The target was a bacterial HNH endonuclease, possibly a single domain of it.

Target sequence: MKPFDCDICKQKIQIQDAIVRWHFEKEKKIIDNLQIVHNKLPCNAKGEGEYFNRQLPLNFIYKNMPEFIYYLNRFNLSKKMIKDFVHRIEKDRSYIRRYNVNKKIVKKMIILMEGLE

Starting nanobody, numbered sequentially along the chain: QVQLQESGGGLVQAGGSLRLSCAASGGTSFGYEMAWFRQAPGKAREFAAGIRSYDGRTDYEDSVKGRFTISRDNAKNTMYLQMNSLKPEDTAVYYCAALDGFTSPPDPGAKDYDYWGKGTQVTVSS

Predicted complex (target, then binder):
Amino acid sequence: MKPFDCDICKQKIQIQDAIVRWHFEKEKKIIDNLQIVHNKLPCNAKGEGEYFNRQLPLNFIYKNMPEFIYYLNRFNLSKKMIKDFVHRIEKDRSYIRRYNVNKKIVKKMIILMEGLE
Amino acid sequence: QVQLQESGGGLVQAGGSLRLSCAASGGTSFGYEMAWFRQAPGKAREFAAGIRSYDGRTDYEDSVKGRFTISRDNAKNTMYLQMNSLKPEDTAVYYCAALDGFTSPPDPGAKDYDYWGKGTQVTVSS
Repeated sequence: MKPFDCDICKQKIQIQDAIVRWHFEKEKKIIDNLQIVHNKLPCNAKGEGEYFNRQLPLNFIYKNMPEFIYYLNRFNLSKKMIKDFVHRIEKDRSYIRRYNVNKKIVKKMIILMEGLE
Repeated sequence: QVQLQESGGGLVQAGGSLRLSCAASGGTSFGYEMAWFRQAPGKAREFAAGIRSYDGRTDYEDSVKGRFTISRDNAKNTMYLQMNSLKPEDTAVYYCAALDGFTSPPDPGAKDYDYWGKGTQVTVSS
């Protein structure tokens, strides 16, 4: 797994050290921002960061990528942001072949990703 | 929309046991947090027990620790609260709650959870 940049400190992160966090807008039931950051201070600092009110370990998301992409799309994160997120952590579509997931979910993810051209 | 339905409440003598269930429907996201809250008459709703779906970690309010056990059956999409050694002080309406992902910071006030059940009454007699 290749390292990627923390959205806070701009330094490279290993997958096991990262969380993905996002803003869930409760009134509208939408997601409008998503970040990858170190799962340690100061990058994951609490307090004034209530805007990013949801998080999951990147390692867990990576093992369950089709479900996470479906979740992001269900709550209207923009197609561009979904595509950018996927391309940050996976340069090709090998994640589709790695996951033993419902073929219906994988097919929906393929259609979504192909539509992001 | 997630919908939550509690069951298993009732009247029980002090020292007895009850098992609450919370069935979830409506297509929840993976990796969410579920919890039981309780509200005694004239008091604020308080956290009782919680469980994270992605690693199974549990948390308990001090007053129930060692007596209550939270668990989840992913195949049935159902959360359980096993309540043993019940005391009259455990008398309350018990609510099931859920949210997608994990809150940060973890201040689980009642308004932080997105989905709530209607509650089930637990009454513990002397």

Nothing was tested at the bench, and all the structures and effects on binding described here are a model's predictions.

Round 1 combined T28N and F30E in CDR1 with F102S in CDR3, and the variant ranked worse than the starting design. Thr28 had made no steady contact, but Phe30 had rested on the target's Leu56, Phe60, Glu67 and Phe68, and Phe102 had packed against the target's Gln55 and hydrogen-bonded to it backbone to backbone. The model could not place the variant reliably. Putting a charge into a largely nonpolar patch may have been costly, though this round alone could not separate the substitutions.

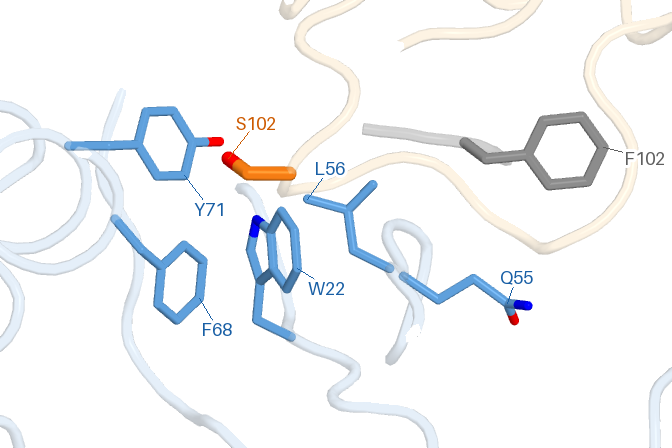
F102S near Trp22, Gln55, Leu56, Phe68 and Tyr71, with the variant laid onto the earlier pose, the old side chain in gray, the new one in orange and target residues in blue. Each close-up shows one of several predicted models, with close polar atoms joined by dashes; the description keeps to bonds found in a majority of the models.

In round 2, Y54I in CDR2 was predicted to bind worse. Tyr54 had lain across the target's Leu56, Pro57 and Phe60, where a strand gives way to a helix, and no dependable pose emerged without it. Isoleucine is nonpolar but shorter and branched, so it may have covered that surface less well in this setting.

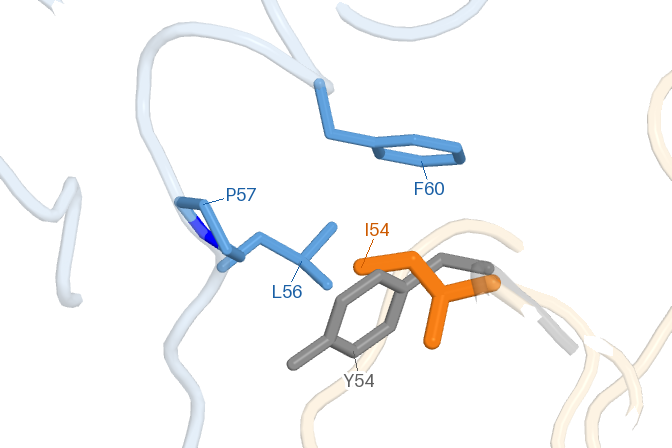
Y54I beside the target's Leu56, Pro57 and Phe60.

Round 3 tried Y54I with G31A in CDR1 and S104G in CDR3, a combination less likely to bind, by the model. Gly31 had only grazed the target's Leu56 and Phe60, while Ser104 had hydrogen-bonded to the target's Gln55. The pose was again uncertain, so the added substitutions did not rescue Y54I.

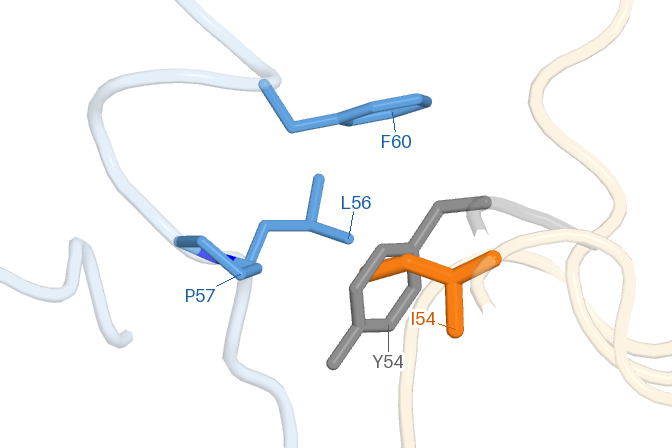
Y54I with the target's Leu56, Pro57 and Phe60.

The CDR3 substitution D112L, in round 4, was predicted to be damaging. Asp112 had merely brushed the target's Lys26 and Arg54, yet the variant had no convincing pose. An acid near basic side chains can attract them without close contact, which leucine cannot do.

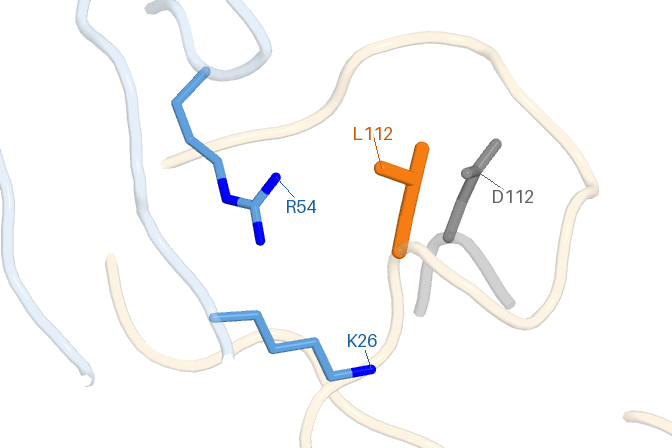
D112L near the target's Lys26 and Arg54.

Round 5 tested D100V in CDR3, which ranked about the same as the starting design. Asp100 had packed on the target's helical Tyr71 and formed a backbone hydrogen bond with the target's Arg54. Valine kept the packing but lost that bond, and the binder's Lys111 lost its backbone bond to the target's Lys26. The charge at position 100 seemed dispensable, but with no gain the substitution was not kept.

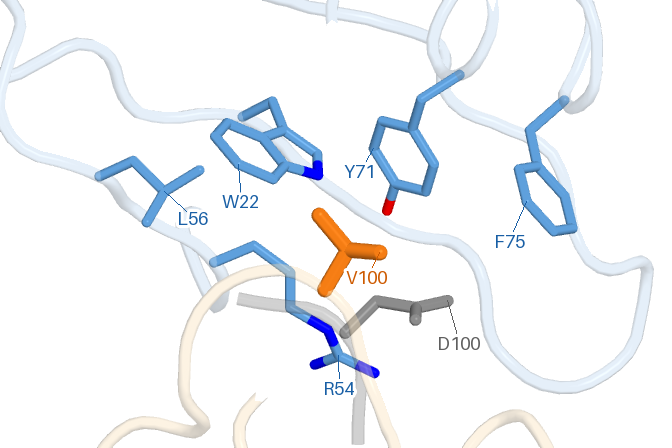
D100V among the target's Trp22, Arg54, Leu56, Tyr71 and Phe75.

With D100N, round 6 gave a variant predicted to bind more weakly. The model found no trustworthy pose to show what became of the contacts with the target's Arg54 and Tyr71. Since valine had been tolerated, loss of charge alone was an unlikely cause, and the contacts left the result unexplained.

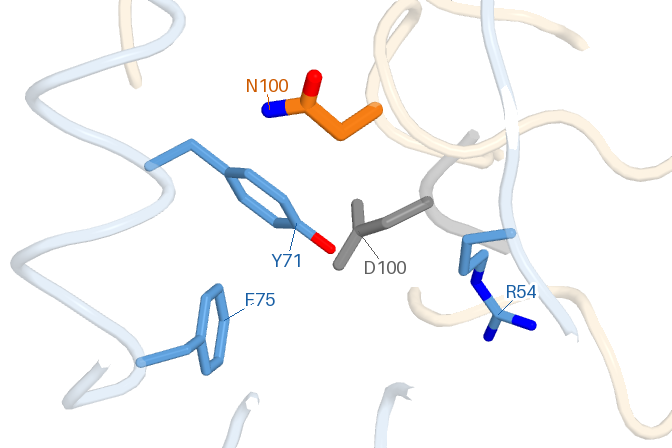
D100N near the target's Arg54, Tyr71 and Phe75.

Round 7 paired T28N with F102S, and the variant ranked better, becoming the working design. Asn28 lightly touched the target's Glu67, Tyr70, Tyr71 and Arg74. Ser102 gave up the ring's packing on the target's Gln55 but kept the backbone pairing. Nearby, the binder's Ser104 settled against the target's Asn53 and Arg54, and its Pro106 against Gln55, although Asp100 and Lys111 lost their backbone bonds to the target. A smaller residue may have let CDR3 lie closer to the strand, but neither substitution was tested alone. Round 1 had differed only by F30E, which identified that substitution as the liability there.

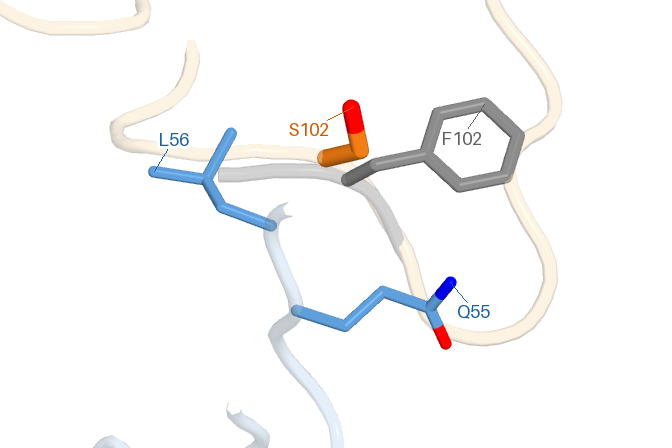
F102S beside the target's Gln55 and Leu56.

In round 8, S102F and S104R together were predicted to be severely damaging. Ser102 had paired with the backbone of the target's Gln55, and Ser104 had fitted against the target's Asn53, Arg54 and Gln55, hydrogen-bonding to Gln55 and, through backbone, to Lys46. No reliable pose remained. Added bulk, or a positive charge near the target's lysine and arginine, could have been responsible.

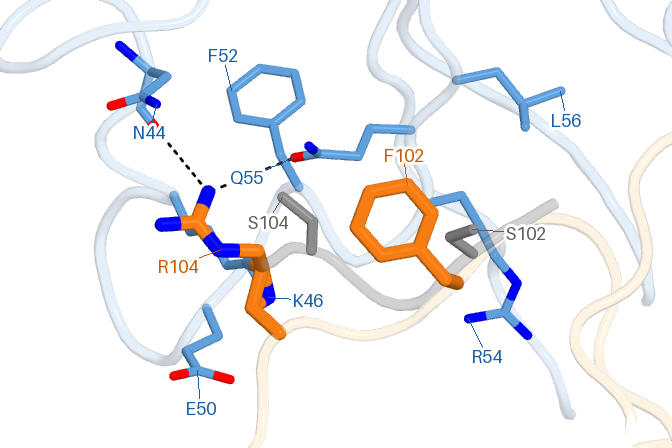
S104R and S102F with the target's Lys46, Glu50, Phe52, Arg54, Gln55 and Leu56.

Round 9 introduced D100M, which was predicted to bind more tightly and joined the working design. Where aspartate had packed only on the target's Tyr71, methionine also reached Trp22. Elsewhere, the binder's Asp112 gained a backbone hydrogen bond with the target's Arg54, and its Asp114 packed on the target's Phe24. A long, flexible, nonpolar side chain plausibly suited this aromatic hollow, reaching further than valine had in the earlier background.

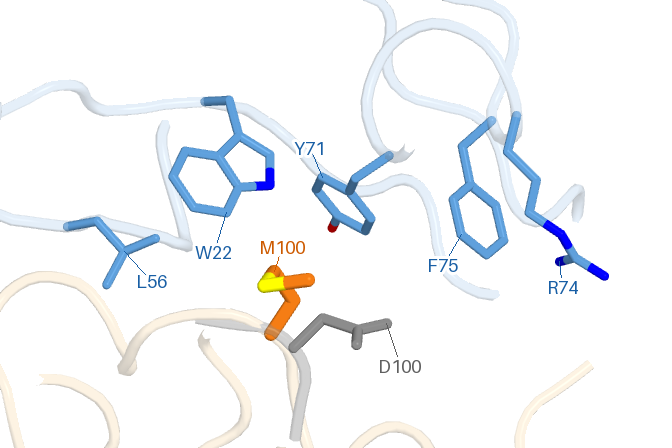
D100M among the target's Trp22, Leu56, Tyr71, Arg74 and Phe75.

F30E and the CDR3 substitution P105F, in round 10, were predicted to be tolerated without gain and were not kept. The pose shifted. Phe30 had packed on the target's Phe60, Asn64, Glu67 and Phe68, whereas Glu30 retained only Phe60, and position 105 moved from the target's Lys46 to Glu50. The binder's Asn28 now packed on Phe60 and hydrogen-bonded to Asn64, and its Gln1 bonded to the target's Arg74. These gains may have offset the losses, which included Met100's contact with the target's Trp22 and Ser104's with Arg54 and Gln55.

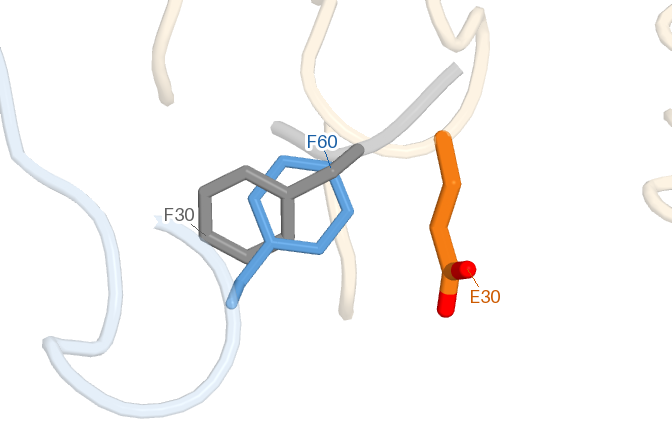
F30E beside the target's Phe60, with the old binder laid onto the new pose.

Round 11 made three CDR3 substitutions, M100G, S102H and D112I, and the variant was far less likely to bind, by the model. Met100 had packed on the target's Trp22 and Tyr71, Ser102 had paired with Gln55, and Asp112 had formed salt bridges with Lys26 and Arg54. The variant could not be placed with confidence. Both nonpolar packing and charge pairing had been removed, so no single substitution could be blamed.

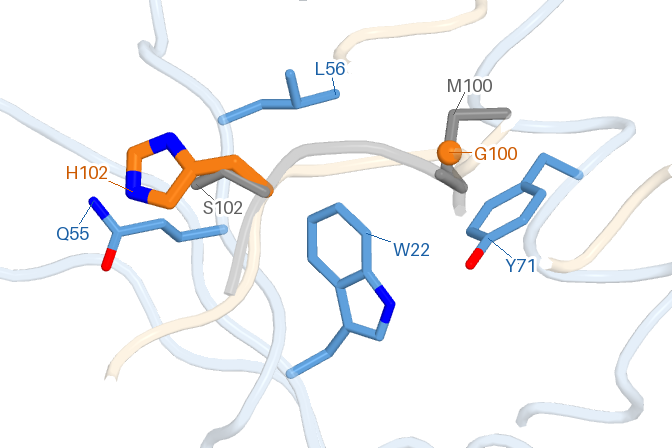
S102H and M100G near the target's Trp22, Gln55, Leu56 and Tyr71.

The variant in round 12, with Y32F in CDR1, Y54I in CDR2 and D114I in CDR3, ranked much worse. In a shifted pose, position 32 lost its faint contact with the target's Tyr71, and Ile54 kept the target's Leu56 and Phe60 but not Pro57. Ile114 packed on the target's Phe24, Tyr71 and Phe75, at the price of the salt bridge to Arg54. The binder's Phe30 also left the target's Glu67 and Phe68. The extra nonpolar contact, and a new salt bridge from the binder's Asp107 to the target's Lys26, apparently could not make up for these losses.

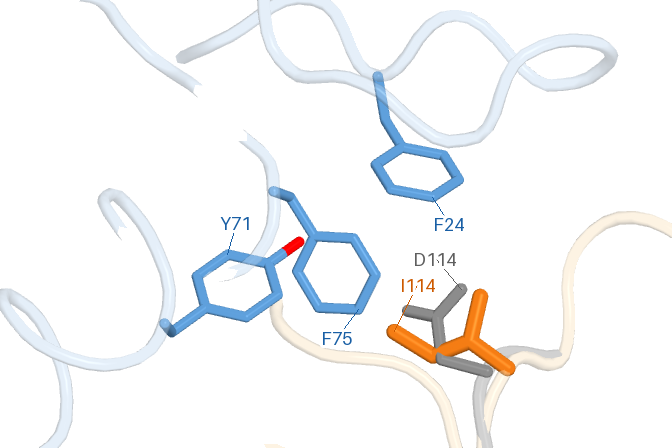
D114I among the target's Phe24, Tyr71 and Phe75, with the old binder laid onto the new pose.

Round 13 brought F30E, Y54I and P105F together, and the set was predicted to be advantageous, so all three entered the working design. The pose shifted, with Ile54 covering the target's Leu56, Pro57 and Phe60 as tyrosine had. Glu30 packed only on Phe60, and Phe105 made no steady contact. The binder's Asn28 gained Phe60 and its Gln1 engaged the target's Arg74, while Met100 left the target's Trp22 and Ser104 left Asn53 and Arg54. Only Y54I distinguished this variant from that of round 10, so a substitution that had hurt alone helped here. Perhaps isoleucine fitted the shifted pose better, though the contacts did not show why.

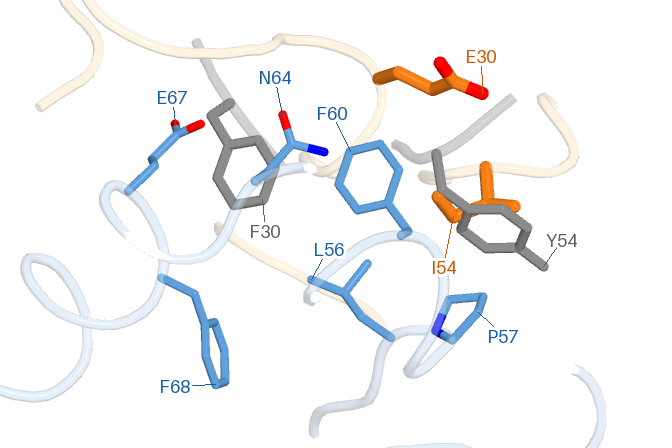
Y54I and F30E with the target's Leu56, Pro57, Phe60, Asn64, Glu67 and Phe68.

In round 14, the CDR3 substitutions G101S and Y113S gave a variant predicted to bind far more weakly. Gly101 had only skimmed the target's Trp22, Gln55 and Leu56, and Tyr113 the target's Lys29, yet no dependable pose was found. Such light contacts did not explain the drop, and either residue may instead have supported the loop's shape.

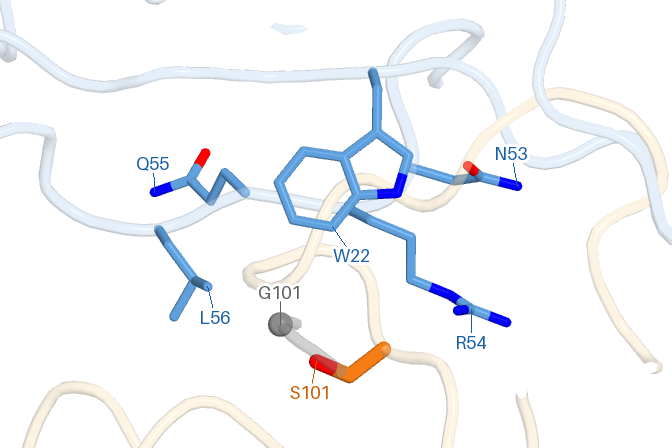
G101S near the target's Trp22, Asn53, Arg54, Gln55 and Leu56, with the variant laid onto the earlier pose.

Round 15 combined G27R and N28V in CDR1 with S102G, and it ranked far worse. Arg27 only grazed the target's Lys63, Asn64 and Glu67. Asn28 had packed on the target's Phe60 and hydrogen-bonded to Asn64 and Glu67, but Val28, lacking a polar side chain, scarcely reached Glu67. The backbone pairing with the target's Gln55 passed from position 102 to Gly101. The binder's Gln1 and Tyr32 also lost their bonds to the target's Arg74 and Glu67, respectively. Although Met100 regained the target's Trp22, the weakened polar network along the helix was a plausible cause.

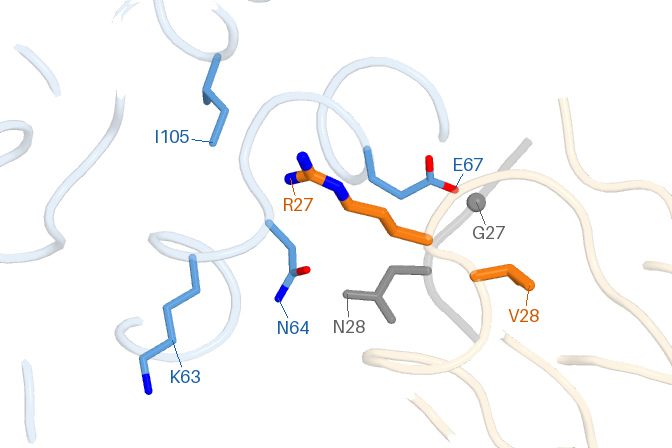
N28V and G27R near the target's Lys63, Asn64 and Glu67, with the old binder laid onto the new pose.

D112L and Y115V, both in CDR3, were predicted in round 16 to be highly damaging. Asp112 had formed a salt bridge with the target's Lys26 and a backbone bond with Arg54, while Tyr115 had packed on and hydrogen-bonded to the target's Arg74. The variant had no reliable pose. Neither replacement offered a polar side chain to these basic residues, consistent with round 4.

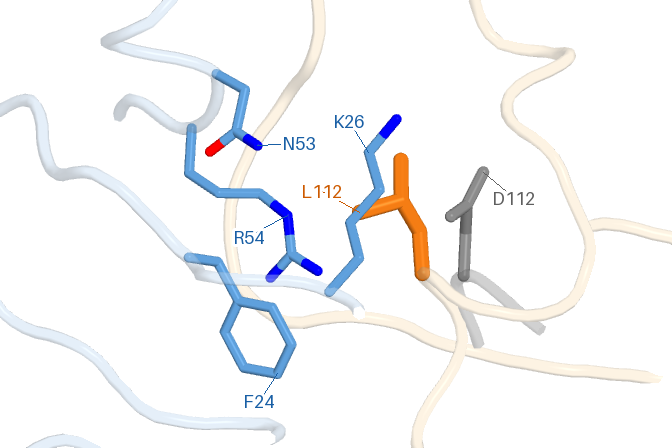
D112L near the target's Phe24, Lys26, Asn53 and Arg54.

Round 17 tried Y32H with D112P, and the variant was predicted to bind much worse. Tyr32 had packed on and hydrogen-bonded to the target's Glu67, and Asp112 had engaged the target's Lys26 and Arg54. The model could not settle on a pose. Histidine has a shorter reach, and proline removes the charge and constrains the backbone, so either could have contributed.

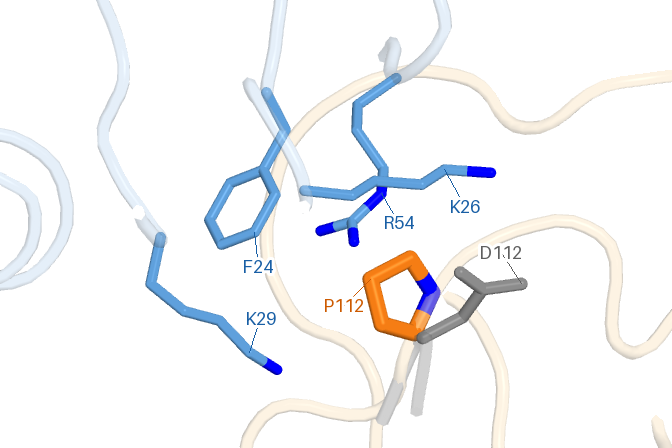
D112P near the target's Phe24, Lys26, Lys29 and Arg54, with the variant laid onto the earlier pose.

The best design was that of round 13, carrying T28N, F30E, Y54I, D100M, F102S and P105F. It ranked far better than the start, and its predicted interface was confident.

Final sequence: QVQLQESGGGLVQAGGSLRLSCAASGGNSEGYEMAWFRQAPGKAREFAAGIRSIDGRTDYEDSVKGRFTISRDNAKNTMYLQMNSLKPEDTAVYYCAALMGSTSFPDPGAKDYDYWGKGTQVTVSS

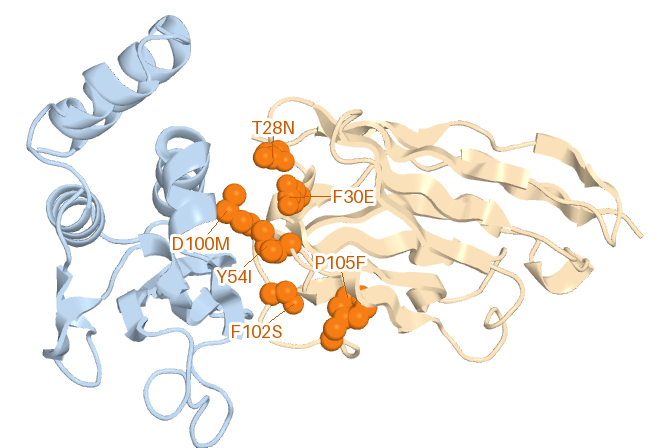
The whole final complex, with the target in pale blue, the binder in pale orange and side chains that differ from the start as orange spheres.

The predictions favored a binder with a nonpolar center and polar partners around it. Met100 packed on the target's Leu56, Glu67, Phe68 and Tyr71, and Ile54 covered Leu56, Pro57 and Phe60. Ser102 paired backbone to backbone with the target's Gln55, a contact that needed no large side chain, and Leu99 rested on Arg54. The target's basic residues favored acids: Asp112 formed a salt bridge with Lys26, and Asp114 with Lys29 and Arg54. Along the target's helical face, hydrogen-bonding residues were favored, with the binder's Asn28 meeting Asn64 and Glu67, its Tyr32 meeting Glu67, and its Gln1 and Tyr115 meeting Arg74.

The predictions argued against replacing Asp112 with a nonpolar residue and against asparagine at position 100. Less certainly, since these changes came in groups, they disfavored adding bulk at binder positions 102 and 104, disturbing Gly101 or Tyr113, and removing the polar groups at 28, 32, 114 and 115. Glu30 and Ile54 had each been damaging in an earlier setting and were favored only together, alongside Phe105, so the predictions supported keeping them as a set.